# Designing a minibinder against a Sphingomonas DUF4440 protein

The target is a DUF4440 domain-containing protein from an unclassified Sphingomonas.

Target sequence: MRGSIIVAAMAASGAASGAPMAAQAQAVPAAAPASAADPLVDPFFDALKRGQVVQALAGLTKAAPLLGKRIADADELPKQIQAALDGYGPVLAWERIETTPLGSLLRRDTWLVQHRDYVTRWRFVYARTASGWTLTSFVFDDQVPSWFD

Starting binder: QRRREEEERRRRNAAAVIRLLETTNALDDFFRIMLGDGERLRRARVLSARQLSPDGSNYIALVEYEFRTGRGRTYTHRAYLLVRVDPAALAA

Structure prediction before any mutation:
């Protein structure tokens, strides 16, 4: 039974209200010392900044062969990202705020993403394989109050 | 017709996947990795699922999950999960 079910995520926006509030996301301090370019995440958010959701997801397939095949088969994923762009505006900037290991074989990176009218949180989970760190899943959400708890 | 039979089979497969996700540890295991330190999954349920591949091995599922934070507050989020199953597990 082990390996019969493999789950990877793509978060839907949880904000049923959907309406951007007047909350003004102020300029966040520059990312800490981990400001070096991220070879997966930077191209992904660059493509989202250009509004190119399908191209952004296609770029992930190069770093995530198993996840990439599943992404290409799921219409729901680009629709959810597009809905976030439609509701909150284009991506303007992003910063990594946390890197959390789980043992030596898994790593979760947390990013805040500034949109014109709101902020979203993105988490990327990597597994260490013989060929290096491989993306296994990612999610995003817009539930700001839960981020401070 | 053949299209109708395929749609019915896909619907039965999706229902079986929902039951499988809700009766195994798959969702708990996934959220243990995805939730942050101090966040604890309280419950998860599958709101819908759809077969992606013709061979019945890949699905997308909409999952509602409730979690508690370190300060004790409870939140409910939704996420789409990409799910791979062994098709033989659905026949059981």
């Amino acid at each position: 039974m082990r390996g019969s079910i493999i789950v990877a995520a793509m978060a839907a926006s949880g904000a049923a209200s959907g309406a951007p509030m007047a909350a003004q996301a102020q300029a966040v301090p520059a990312a800490a010392p981990a400001s070096a370019a991220d070879p997966l995440v930077d191209p992904f958010f660059d493509a989202l900044k250009r509004g190119q959701v399908v191209q952004a997801l296609a770029g992930l397939t190069k770093a995530a062969p198993l996840l990439g095949k599943r992404i290409a088969d799921a219409d729901e994923l680009p629709k959810q990202i597009q809905a976030a762009l439609d509701g909150y505006g284009p991506v303007l900037a992003w910063e990594r705020i946390e890197t959390t290991p789980l043992g030596s074989l898994l790593r979760r990176d947390t990013w805040l993403v500034q949109h014109r009218d709101y902020v979203t949180r993105w988490r990327f989970v990597y597994a260490r394989t013989a060929s290096g760190w491989t993306l296994t899943s990612f999610v995003f959400d817009d539930q700001v109050p839960s981020w401070f708890d | 017709q053949r299209r109708r039979e395929e749609e019915e089979r896909r619907r039965r497969n999706a229902a079986a996947v929902i039951r499988l996700l809700e009766t195994t540890n798959a969702l708990d295991d996934f959220f243990r990795i995805m939730l942050g330190d101090g966040e604890r999954l309280r419950r998860a349920r599958v709101l819908s699922a759809r077969q992606l591949s013709p061979d019945g091995s890949n699905y997308i599922a909409l999952v509602e999950y409730e979690f508690r934070t370190g300060r004790g507050r409870t939140y409910t989020h939704r996420a789409y999960l990409l799910v791979r199953v062994d098709p033989a597990a659905l026949a059981a």

All structures and binding effects here are computed, not measured.

## The second helix and third strand

With M to E at position 34, R to K at position 71 and A to V at position 79, the binder is predicted to engage the target far worse than the starting design, our initial baseline. Binder M34 lies against target R123, V125 and V139, so a charge there may be costly to bury. However, the mutant has no reliable modeled placement, and no single mutation can be blamed.

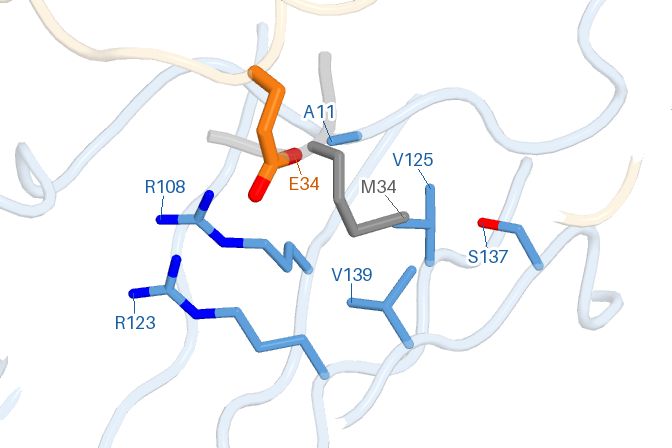
M to E at position 34 near target R123, V125 and V139, with the old side chain gray, the new one orange and target residues blue. Each close-up shows one of several predicted models, with close polar atoms joined by dashes; a bond that most other predictions lack is treated as absent in the text.

The predicted consequence of H to N at position 77 is strengthened binding. Both side chains rest against target Q143, but binder T76 now gains a backbone hydrogen bond to it, and binder E39 gains a salt bridge to target R121. The smaller asparagine may let the third strand settle closer. This mutant becomes the baseline.

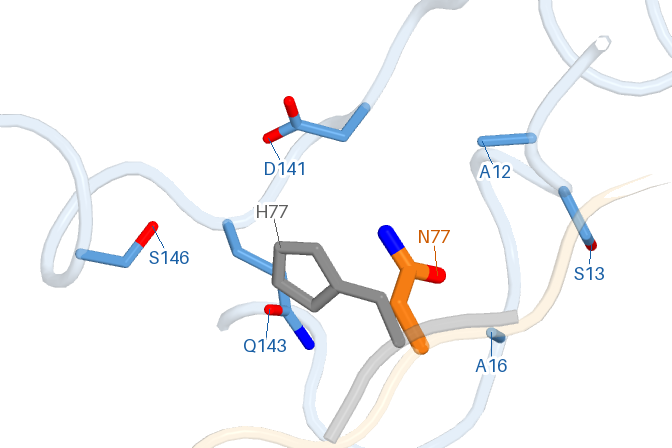
H to N at position 77, with target D141, Q143 and S146.

The complex bearing T to L at position 24, L to K at position 52 and L to D at position 82 is likely far looser than the baseline. No convincing arrangement emerges. Binder L82 had touched target R70, I71 and L77, and binder L52 target D73 and A74. Replacing these leucines with charges plausibly spoils nonpolar packing, though the effects cannot be separated.

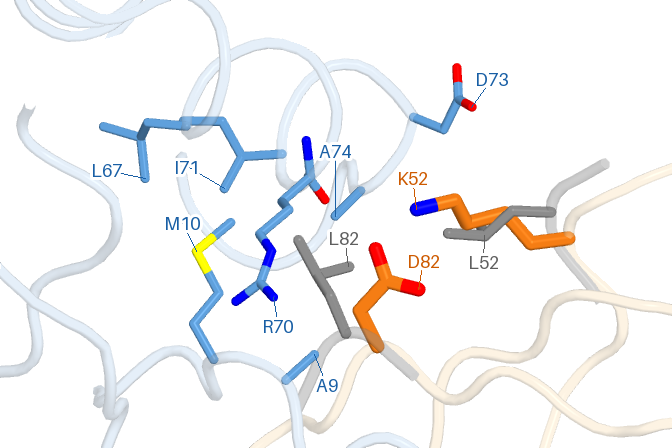
L to D at position 82 and L to K at position 52, with target R70, I71, D73 and A74.

When L to M at position 81 is modeled, the complex is strongly destabilized. Binder L81, on the third strand, sits against target V7 and M10. Methionine is also hydrophobic, yet the mutant cannot be placed with confidence, suggesting that leucine's branched shape matters.

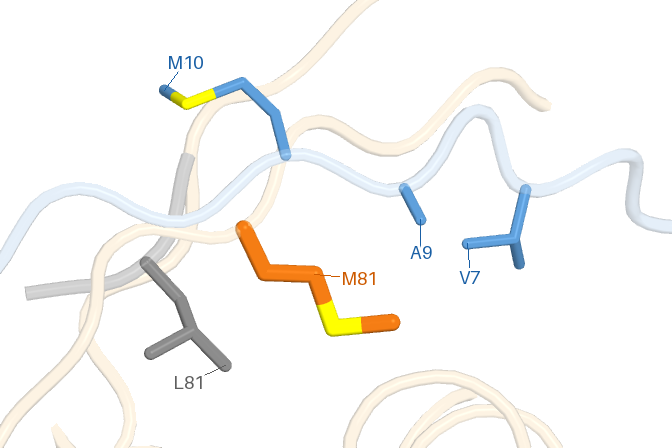
L to M at position 81, with target V7, A9 and M10.

With M to Q at position 34, F to Y at position 67 and R to K at position 71, predicted engagement is better than the baseline's. Binder Q34 gives up contact with target V125, keeps V139, and hydrogen-bonds to S137 and the R123 backbone. Binder Y67 still leans on target S146 and adds hydrogen bonds to it and Q143, while binder K71 stays against target D149. The new neutral polar groups plausibly help, though neither is tested alone. All three mutations join the baseline.

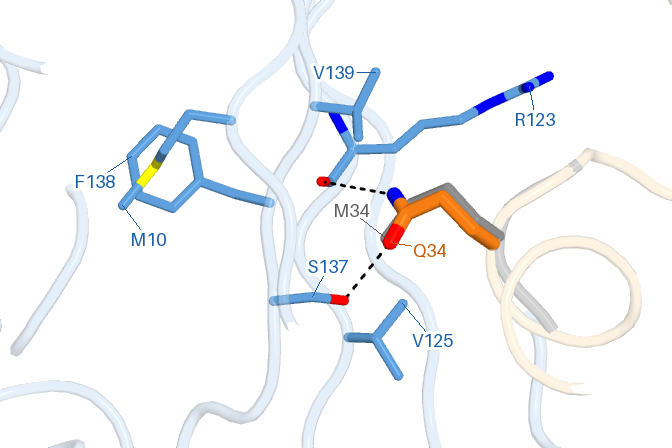
M to Q at position 34, with target R123, V125, S137 and V139.

## The first helix and the binder's sheet

The expected consequence of R to A at position 2 is preserved binding. Neither side chain makes a lasting target contact from this end of the first helix, which probably explains the tolerance. The baseline stays.

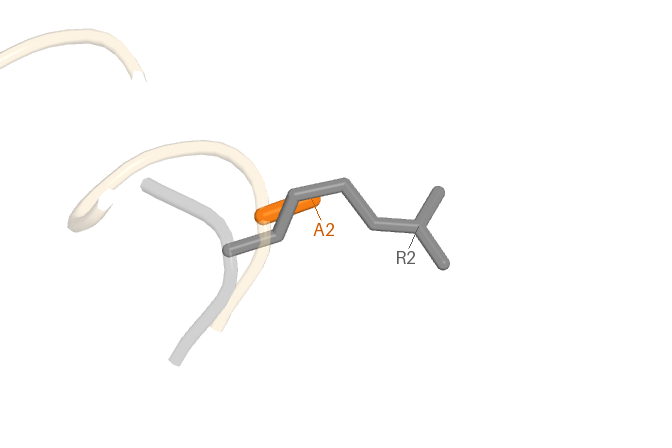
R to A at position 2, with no target residue close enough to draw.

The complex bearing N to D at position 58, A to V at position 79 and R to E at position 84 is likely no different in stability from the baseline. Binder D58 adds a salt bridge to target R70, and binder V79 reaches target M10. Binder E84 pairs with target K69, but the arginine's packing and backbone pairing with target I6 disappear. Gains and losses may cancel, and nothing is carried forward.

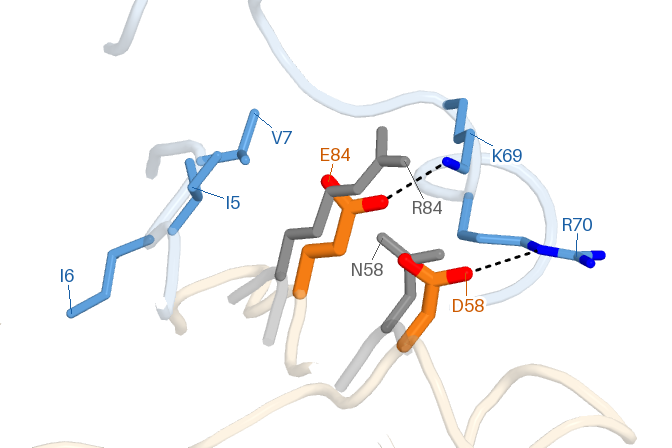
R to E at position 84 and N to D at position 58, with target I6, K69 and R70.

When L to F at position 52, V to E at position 83 and D to E at position 86 are modeled, the complex is greatly destabilized. Its geometry becomes uncertain. Phenylalanine could crowd target D73 and A74, and glutamate suits a strand less well than valine. Still, binder V83 and D86 only graze the target, so the contacts leave the cause open.

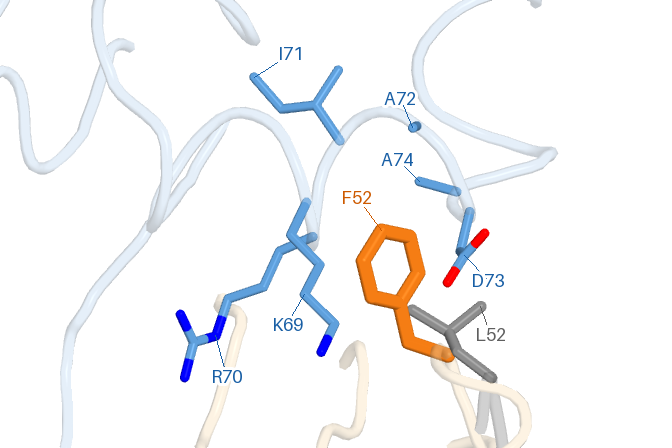
L to F at position 52, with target I71, D73 and A74.

With Y to K at position 75, the target is predicted to be engaged far worse than by the baseline. Binder Y75, on the third strand, lays its ring against target P145 and S146 and hydrogen-bonds to D149. Lysine might seem a good partner for that aspartate, but no dependable complex results. The ring's broad surface probably matters more than an added charge.

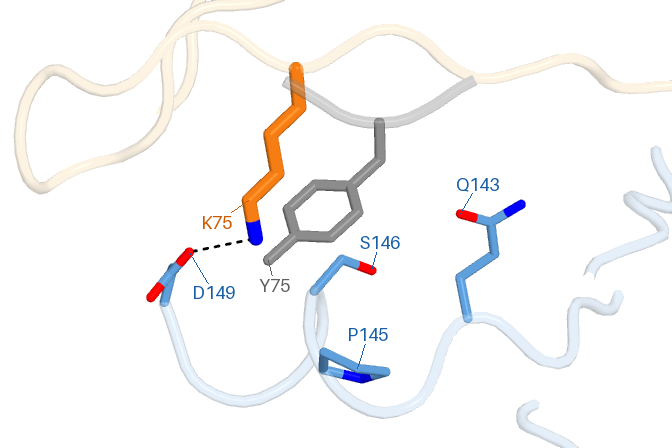
Y to K at position 75, with target P145, S146 and D149.

The predicted consequence of L to W at position 35, Y to W at position 80 and R to L at position 84 is greatly weakened binding. Binder W80 keeps contact with target Q80 but loses the tyrosine's contacts with E76 and L77 and its backbone pairing with M10. Position 84 no longer pairs with target I6, and position 35 loses its backbone hydrogen bond to target R108. Together, the mutations appear to pry the paired strands apart.

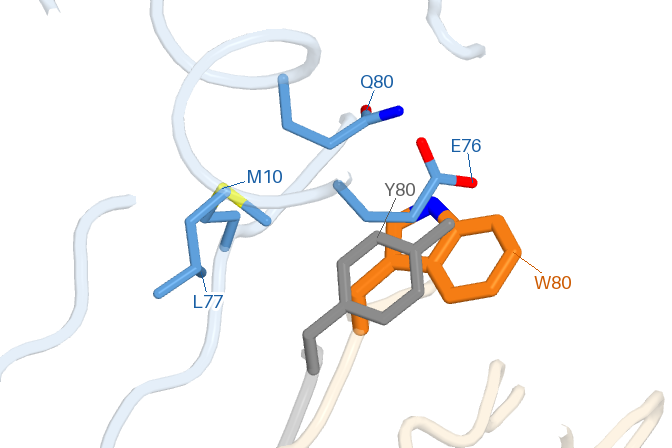
Y to W at position 80, with target M10, E76, L77 and Q80.

## The tail and the loop at position 71

The complex bearing A to H at position 91 is likely about as tight as the baseline. Neither residue makes steady contact with the target from the binder's tail, and the mutation is not kept.

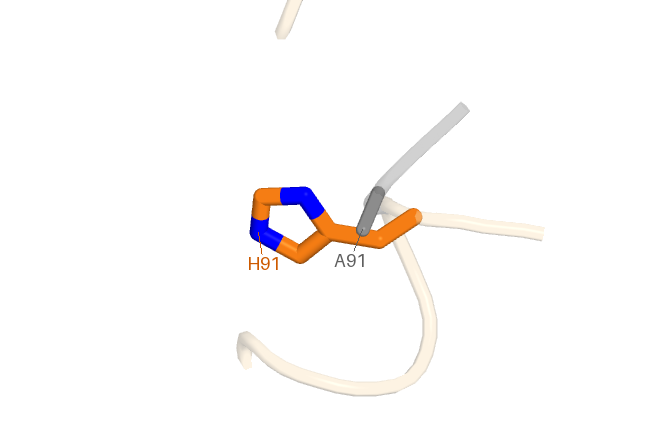
A to H at position 91, with no target residue within drawing range.

When K to R at position 71 is modeled, the complex is essentially unaffected. Both long, positive side chains lie against target D149. This reversal suggests that the earlier improvement came from Q34, Y67 or both. The baseline retains K71.

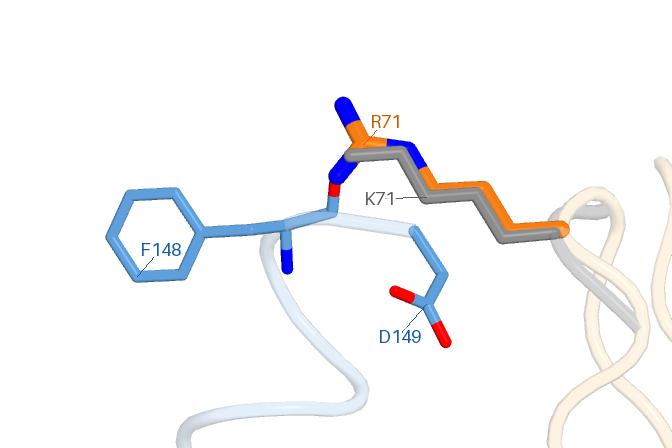
K to R at position 71, with target F148 and D149.

## The paired strands and the neighboring target helices

With K to A at position 71, Y to R at position 80 and L to M at position 81, predicted engagement is far worse than the baseline's. No trustworthy placement is found. The mutations shorten the side chain beside target D149 and remove the ring against target E76, L77 and Q80. However, M81 was already damaging alone and could suffice to explain this result.

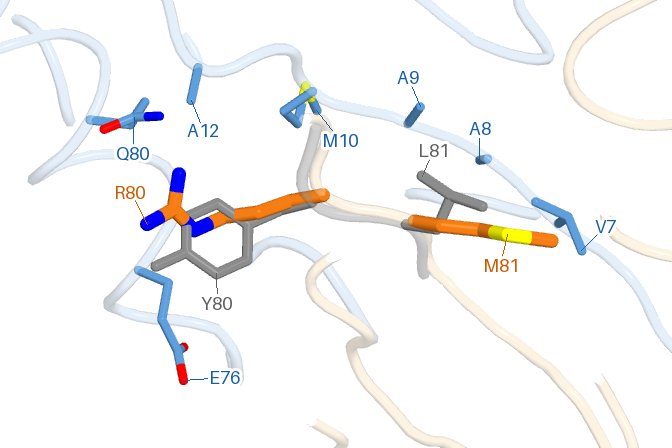
Y to R at position 80 and L to M at position 81, overlaid on the baseline's pose, with target V7, A9, E76 and Q80.

The expected consequence of L to K at position 81 is sharply weakened binding. Binder L81 nestles against target V7, A8 and A9, which offer no counter-charge, and the mutant's position is unresolved. Lysine and methionine are both long and unbranched, so this site seems to need a compact hydrophobic shape.

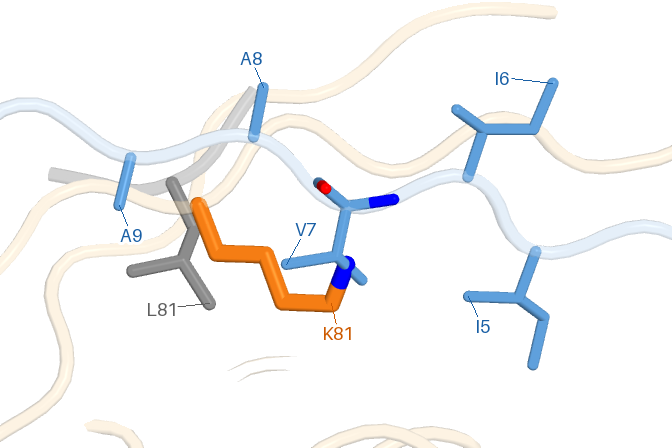
L to K at position 81, overlaid on the baseline's pose, with target V7, A8 and A9.

The complex bearing R to M at position 50, L to F at position 52 and L to M at position 82 is likely much looser than the baseline. Binder M50 loses the salt bridge to target E76, while binder F52 keeps the contacts with target D73 and A74. Binder M82 maintains strand pairing but trades target R70 and L77 for A9 and I71, and binder I60 also loses target L77. The missing charge pair and shifted packing may both contribute.

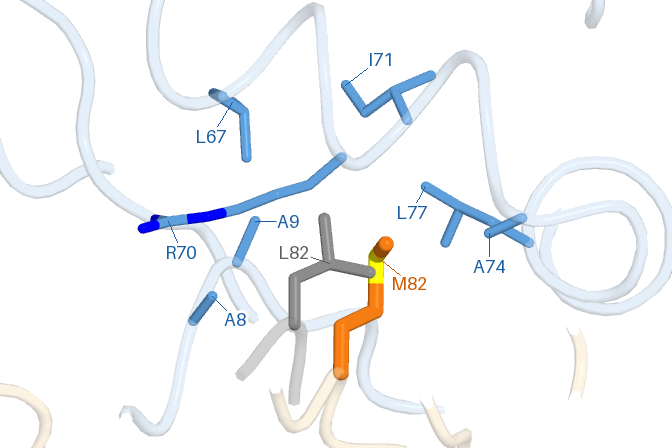
L to M at position 82, with target A9, R70, I71 and L77.

## What this target wants

The best design carries Q34, Y67, K71 and N77, and is predicted to bind far better than the start.

Final binder: QRRREEEERRRRNAAAVIRLLETTNALDDFFRIQLGDGERLRRARVLSARQLSPDGSNYIALVEYEYRTGKGRTYTNRAYLLVRVDPAALAA

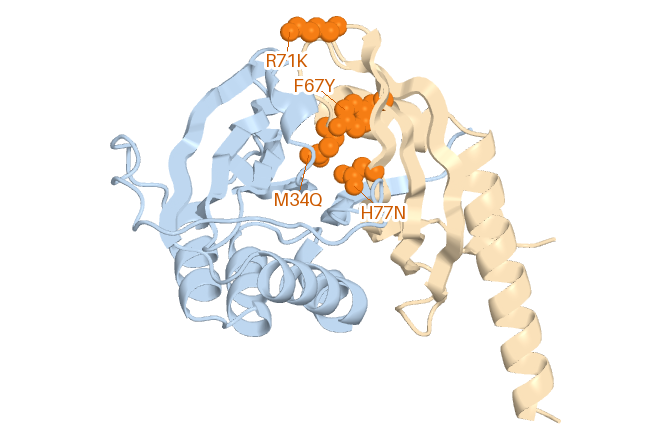
The final complex, with the target pale blue, the binder pale orange and side chains that differ from the start as orange spheres.

The predictions favor a binder strand whose backbone at positions 80, 82 and 84 pairs with target M10, A8 and I6. The clearest side-chain needs are leucine at 81, against target V7 to A9, and tyrosine at 75, against target P145, S146 and D149. Asparagine is preferred to histidine at 77.

With less certainty, since they changed only in groups, the predictions favor neutral hydrogen-bonding side chains at 34 and 67, tyrosine at 80, leucine at 52 and 82, and arginine at 50 facing target E76. Position 71 accepts lysine or arginine, and positions 2 and 91 tolerate the changes tried.

The models argue against long, flexible replacements at 75 and 81, and more tentatively against charges on nonpolar patches or extra bulk along the paired strand. New salt bridges do not guarantee a predicted gain.